Researcher: A tyrosine on a helix of the target lies among several aromatic side chains of our 68-residue minibinder. The target is RuvC, the crossover junction endodeoxyribonuclease, from Bacteria candidate phyla.

Target sequence: MHILGIDCGLSATGYAILRDGCVASNGIIKTDKDNSLASRINTIYLGIKEIVDREKPDLTVIESLFFGKNLKTLVSLAHARGVILLATHNTRIYEVTPAEVKKAVTGNGRASKQQVRYMVERLLNIPHGISEHIVDACACALWGQWKMKQS

Starting binder: SSSEEDFEEKRKEILEEFVKFYLKKKKKKKGKGKAKAIKEMDAYSAFTSLTGAEMDEIYEAFVKSKEQ

Co-folded model of the target and the binder:
Amino acid sequence: MHILGIDCGLSATGYAILRDGCVASNGIIKTDKDNSLASRINTIYLGIKEIVDREKPDLTVIESLFFGKNLKTLVSLAHARGVILLATHNTRIYEVTPAEVKKAVTGNGRASKQQVRYMVERLLNIPHGISEHIVDACACALWGQWKMKQS
Amino acid sequence: SSSEEDFEEKRKEILEEFVKFYLKKKKKKKGKGKAKAIKEMDAYSAFTSLTGAEMDEIYEAFVKSKEQ
Repeated sequence: MHILGIDCGLSATGYAILRDGCVASNGIIKTDKDNSLASRINTIYLGIKEIVDREKPDLTVIESLFFGKNLKTLVSLAHARGVILLATHNTRIYEVTPAEVKKAVTGNGRASKQQVRYMVERLLNIPHGISEHIVDACACALWGQWKMKQS
Repeated sequence: SSSEEDFEEKRKEILEEFVKFYLKKKKKKKGKGKAKAIKEMDAYSAFTSLTGAEMDEIYEAFVKSKEQ
């Protein structure tokens, strides 16, 4: 089972690939805020598409949008999410809430950021201090692993 | 065998490991209040009761203890 977890962001998109419960790859796709929006989302699209073509994940896990706050931030996330969904459209896609991810990773839907990081790093044997974007992408991928083991 | 039970067992084991380390670090200082209450909790409740500040304070020491 190959699982792609994604932490969407216009400036930085984190990703993680799990193969049979082990991290096969992870990283961050960064864009330059001085470039046009079209150039930035093209960078994200091409980066995720290359990962999908190479790793051929069975499923992709992405956090749901959260409405009701900063409109600029929400619009920015929606742009990034749109091209990520396009790049992953041939995979099975799950959209998940933060509480669902936290529950899968820690057993507690109200887990703190630090508790999630500890569990991610220990469950996947990752060195302490990795980027928060990668932690969040890994957490999404762990949700996918937990979801598939329920069947 | 049940793969869901294996995942849950691994999660529980990892949670317990950190809680044990926390209790070990706190015995030197007070040894009674919060530490005693935590010993009486299940693993998930004990881990959840640790604050972000407590996690930040202890986790670096925990990582170093594992790098030996």

Modeller: That is the target's Y118, which the binder meets with I14, F18, F47, M55, Y59 and F62. Nothing here is measured in a lab: structures and outcomes alike are computed. Each trial is compared with the reference, the best design so far.

Researcher: What is the expected outcome of F7Y, in the binder's first helix?

Modeller: Binding is likely comparable to the reference. Either ring rests against the target's L123 and W146. The added hydroxyl forms a hydrogen bond to the target's A104 backbone, but brings no clear benefit, so F7 stays.

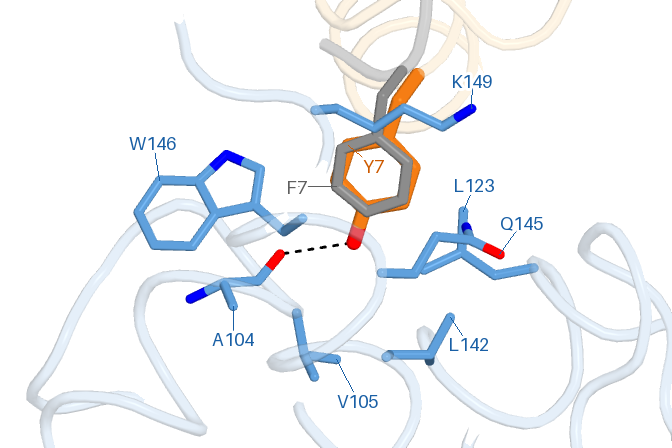
F7Y near the target's A104, L123 and W146, with the old side chain gray, the new one orange and target residues blue. These views use one predicted model apiece and draw its polar contacts as dashes; the text goes by what most predictions agree on, which may be fewer bonds.

Researcher: Tell me what S3M/I14S, in the same helix, does to affinity.

Modeller: It lowers predicted affinity sharply. Position 3 loses contact with the target's K149. I14 lies against the target's Y118, M119, R122 and L123, whereas serine keeps the backbone hydrogen bond to Y118 but packs only against M119 and R122. New contacts from the binder's Y59 and E60 don't compensate. Lost hydrophobic bulk is a plausible cause, though neither substitution is isolated. Both are dropped.

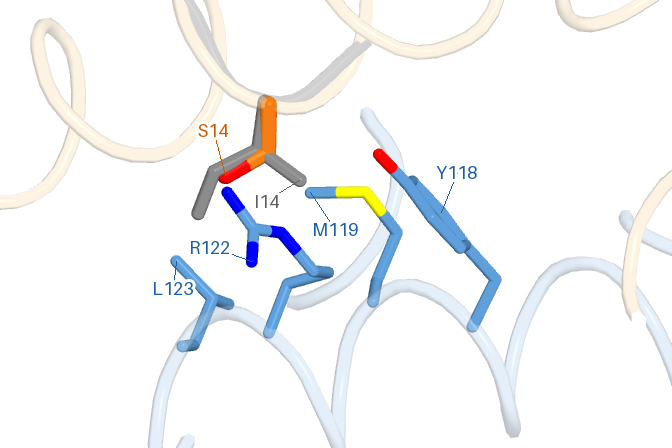
I14S with the target's Y118, M119, R122 and L123.

Researcher: Would Y59M, in the fourth helix, make a stronger or a weaker candidate?

Modeller: Weaker, the prediction suggests. Methionine still touches the target's Y118 and H128, but cannot make tyrosine's hydrogen bond to the target's E121. That missing bond may explain the loss, and Y59 stays.

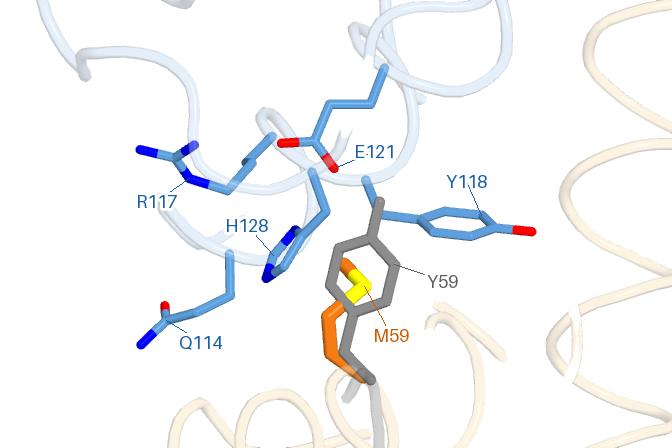
Y59M with the target's Y118, E121 and H128.

Researcher: How should Y44F/M55Q compare with the reference?

Modeller: Binding is likely much impaired. In the reference, Y44 on the third helix touches the target's G107, and M55 on the fourth lies against the target's Q114, Q115 and Y118. The variant has no reliable pose, so I can't describe new contacts or divide the blame. Neither substitution is kept.

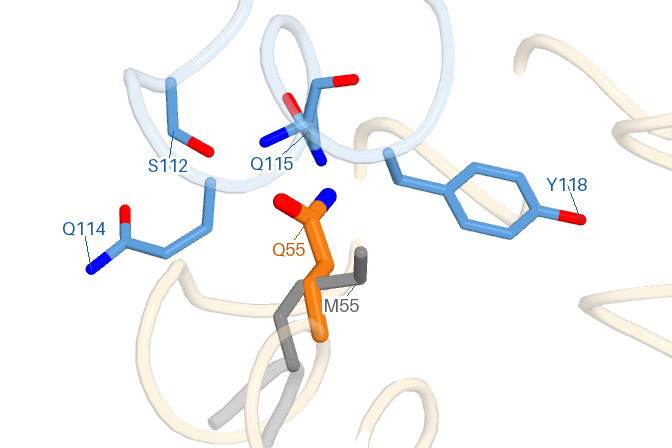
M55Q laid onto the earlier design's pose, near the target's Q114, Q115 and Y118.

Researcher: What does F47L, in the third helix, do to affinity?

Modeller: Predicted affinity falls steeply. F47 sits against the target's Q115, Y118 and M119, and its backbone hydrogen-bonds to Q115. With leucine, no convincing complex emerges. Since leucine is also hydrophobic, I infer that this spot needs the ring's size or flat shape. F47 stays.

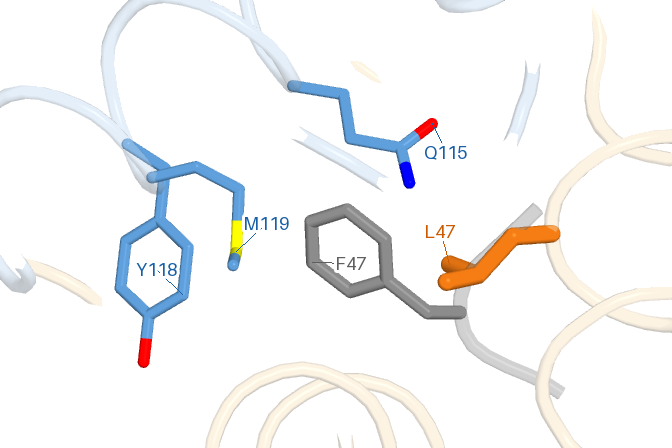
F47L with the target's Q115, Y118 and M119.

Researcher: Is E4G, near the start of the first helix, stronger or weaker?

Modeller: Neither; the predictions look equivalent. E4 only grazes the target's K149 and Q150, and glycine just brushes K149. Elsewhere, the binder's E60 gains a hydrogen bond to the target's H128. The glutamate seems to contribute little, but the reference is unchanged.

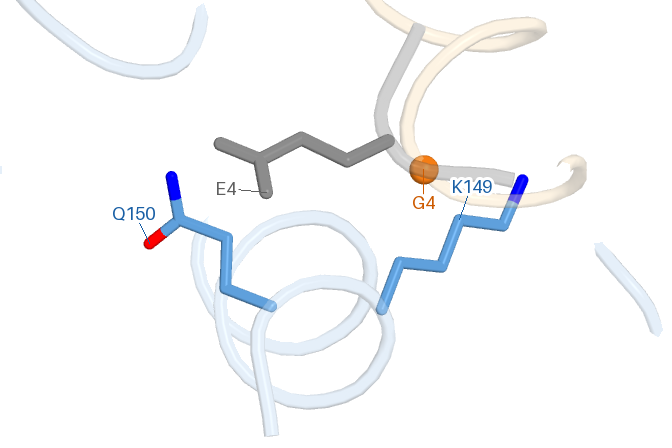
E4G with the target's K149 and Q150.

Researcher: What outcome do you expect from Y59F?

Modeller: Likely far poorer binding than the reference. No dependable pose is found. Phenylalanine keeps the ring but, like methionine, lacks the hydroxyl that reaches the target's E121, so both results suggest that this hydrogen bond matters. The contacts don't explain why phenylalanine fares worse than methionine. Y59 stays.

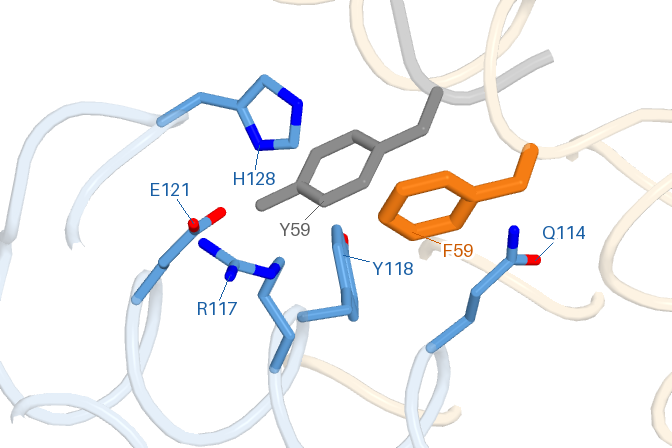
Y59F with the target's Y118, E121 and H128.

Researcher: Tell me how F7Y/Y44L affects affinity.

Modeller: It raises predicted affinity, and the pair becomes the reference. Y7 again adds a hydrogen bond to the target's A104 backbone while staying against L123 and W146. L44 touches the target's G107, as Y44 does. Because F7Y alone makes no clear difference, the gain presumably comes from Y44L or from the combination. A smaller side chain may sit more easily against that glycine loop, but the contacts don't show it.

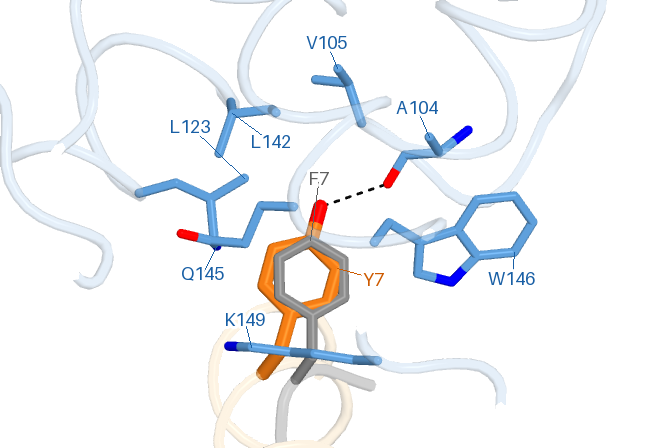
F7Y with the target's A104, L123 and W146.

Researcher: Would M55S be a stronger or a weaker candidate?

Modeller: Much weaker, by prediction. Methionine spans the target's Q114, Q115 and Y118, while serine reaches only Q115. It forms a hydrogen bond there, which apparently cannot replace the nonpolar contact. M55 stays.

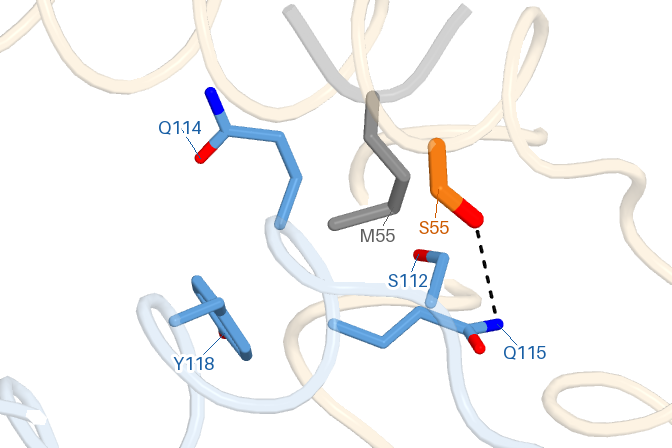
M55S with the target's Q114, Q115 and Y118.

Researcher: And the expected outcome of M55Q by itself?

Modeller: Binding is likely severely impaired, so it is discarded. No trustworthy pose replaces methionine's contacts with the target's Q114, Q115 and Y118. Glutamine is nearly as long as methionine, which points to polarity as the problem. This substitution could also account for the Y44F/M55Q result, leaving the effect of Y44F unknown.

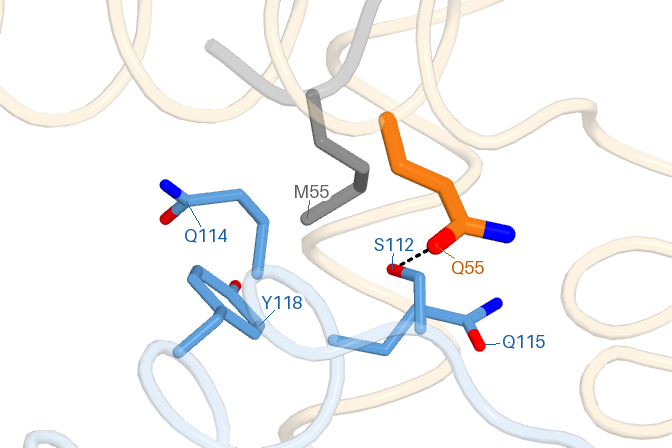
M55Q with the target's Q114, Q115 and Y118.

Researcher: What does L15M, in the first helix, do to affinity?

Modeller: Predicted affinity rises, and M15 joins the reference. Leucine touches the target's M119, and methionine keeps that contact while also reaching the target's T106. Its longer, flexible chain probably fills the space better, even though the binder's F62 loses contact with the target's R122.

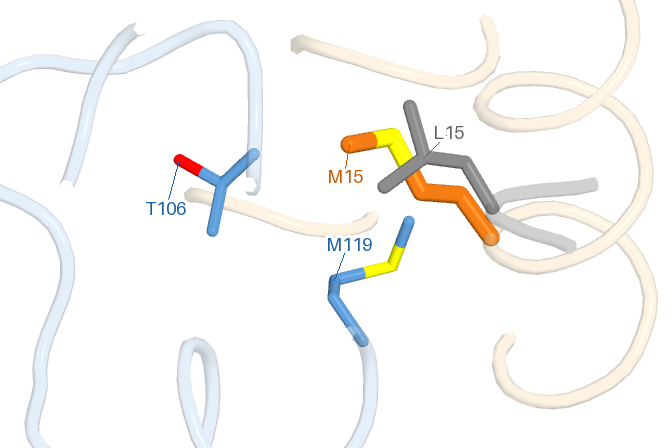
L15M with the target's T106 and M119.

Researcher: Is G31R, in a binder loop, stronger or weaker?

Modeller: Neither, as modelled. Glycine and arginine both lack any lasting contact with the target, so the added charge has no evident partner. G31 stays.

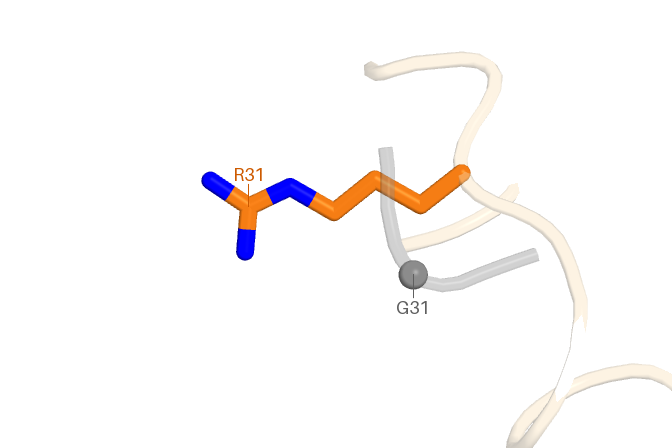
G31R, with no target residue close enough to be drawn.

Researcher: How should T48R, in the third helix, compare with the reference?

Modeller: Binding is likely similar. Threonine touches the target's N108, and its backbone hydrogen-bonds to the target's Q115. Arginine keeps the N108 contact without that bond, which therefore looks dispensable. T48 stays.

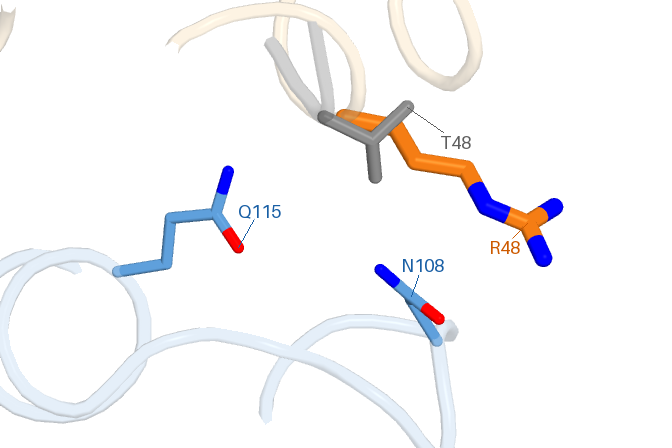
T48R with the target's N108 and Q115.

Researcher: Tell me what M55V does to affinity.

Modeller: It raises predicted affinity, so V55 enters the reference. Valine keeps contact with the target's Q114 and Q115 but no longer reaches Y118. Elsewhere, the binder's E4 settles against K149 and its F62 returns to R122, while its T48 and D56 lose hydrogen bonds to Q115 and Q114, respectively. Taken with serine and glutamine, this suggests that position 55 needs nonpolar character more than length. A compact side chain may let the binder seat slightly differently.

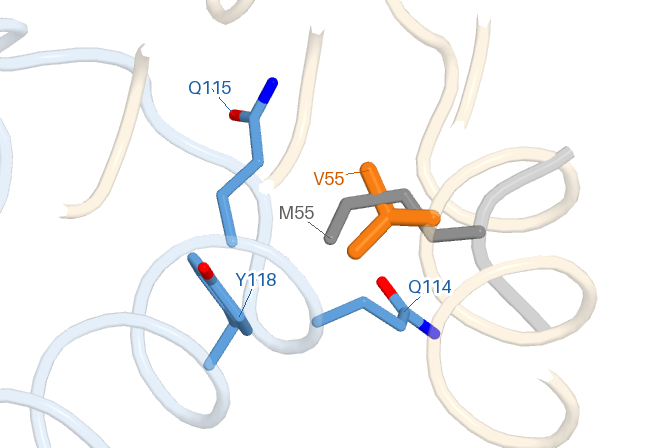
M55V with the target's Q114, Q115 and Y118.

Researcher: Would K20E/T48R be a stronger or a weaker candidate?

Modeller: Neither; it is predicted to be about equal. Position 20, in the first helix, has no persistent target contact with either charge. T48 now only skims the target's N108 and Q115. Arginine makes fuller contact with N108, but the binder's L44 comes away from the target's G107. The pair is not kept.

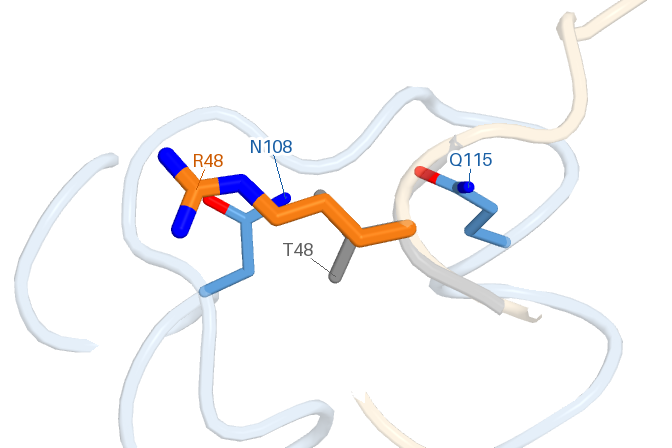
T48R with the target's N108 and Q115.

Researcher: What do you expect from T48R alone on this reference?

Modeller: Likely comparable binding, so T48 stays. Arginine again turns a glancing contact with the target's N108 into a firmer one, while the binder's L44 leaves G107. That exchange thus occurs without K20E, and its two effects may cancel.

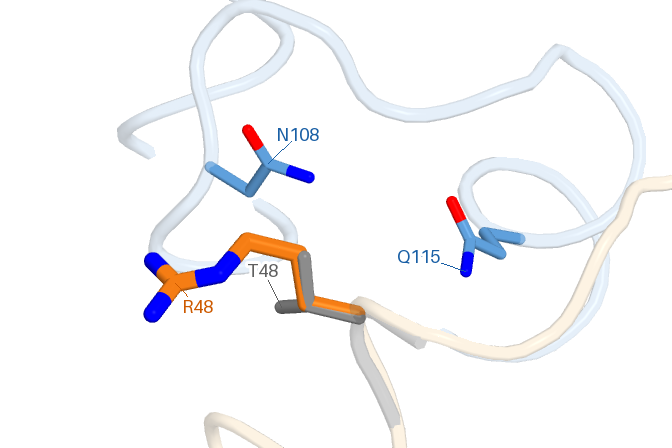
T48R beside the target's N108 and Q115.

Researcher: Which design comes out best overall?

Modeller: The one carrying F7Y/L15M/Y44L/M55V. It is predicted to bind far better than the starting design, with a confidently modelled interface.

Final binder: SSSEEDYEEKRKEIMEEFVKFYLKKKKKKKGKGKAKAIKEMDALSAFTSLTGAEVDEIYEAFVKSKEQ

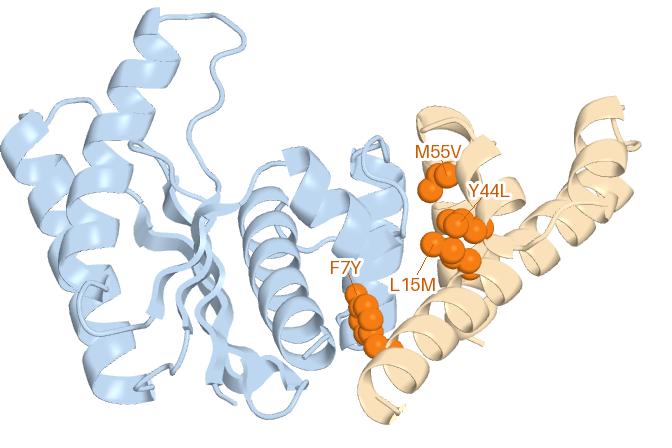
The whole final complex, with the target pale blue, the binder pale orange and side chains that differ from the start as orange spheres.

Researcher: What does this target want from a binder?

Modeller: The predictions favor hydrophobic cover around the target's Y118 and M119, supplied by the binder's I14, M15, F18, F47 and F62, with polar contacts at its edges. The binder's R11 hydrogen-bonds to the target's K103 and A104 backbones, its K10 does so with the L123 backbone, and its E17 forms a salt bridge with R122, although no trial varies those three.

The clearest preferences are phenylalanine at binder position 47, a tyrosine at 59 whose hydroxyl reaches the target's E121, and a nonpolar residue at 55, where valine does best of those tried. Methionine is favored at 15, as is leucine at 44 alongside tyrosine at 7. Positions 4, 20, 31 and 48 tolerate the substitutions tried. The predictions argue against polar side chains at 55, swapping the ring at 47 for leucine, removing the hydroxyl at 59 and, less certainly, putting a small polar residue at 14.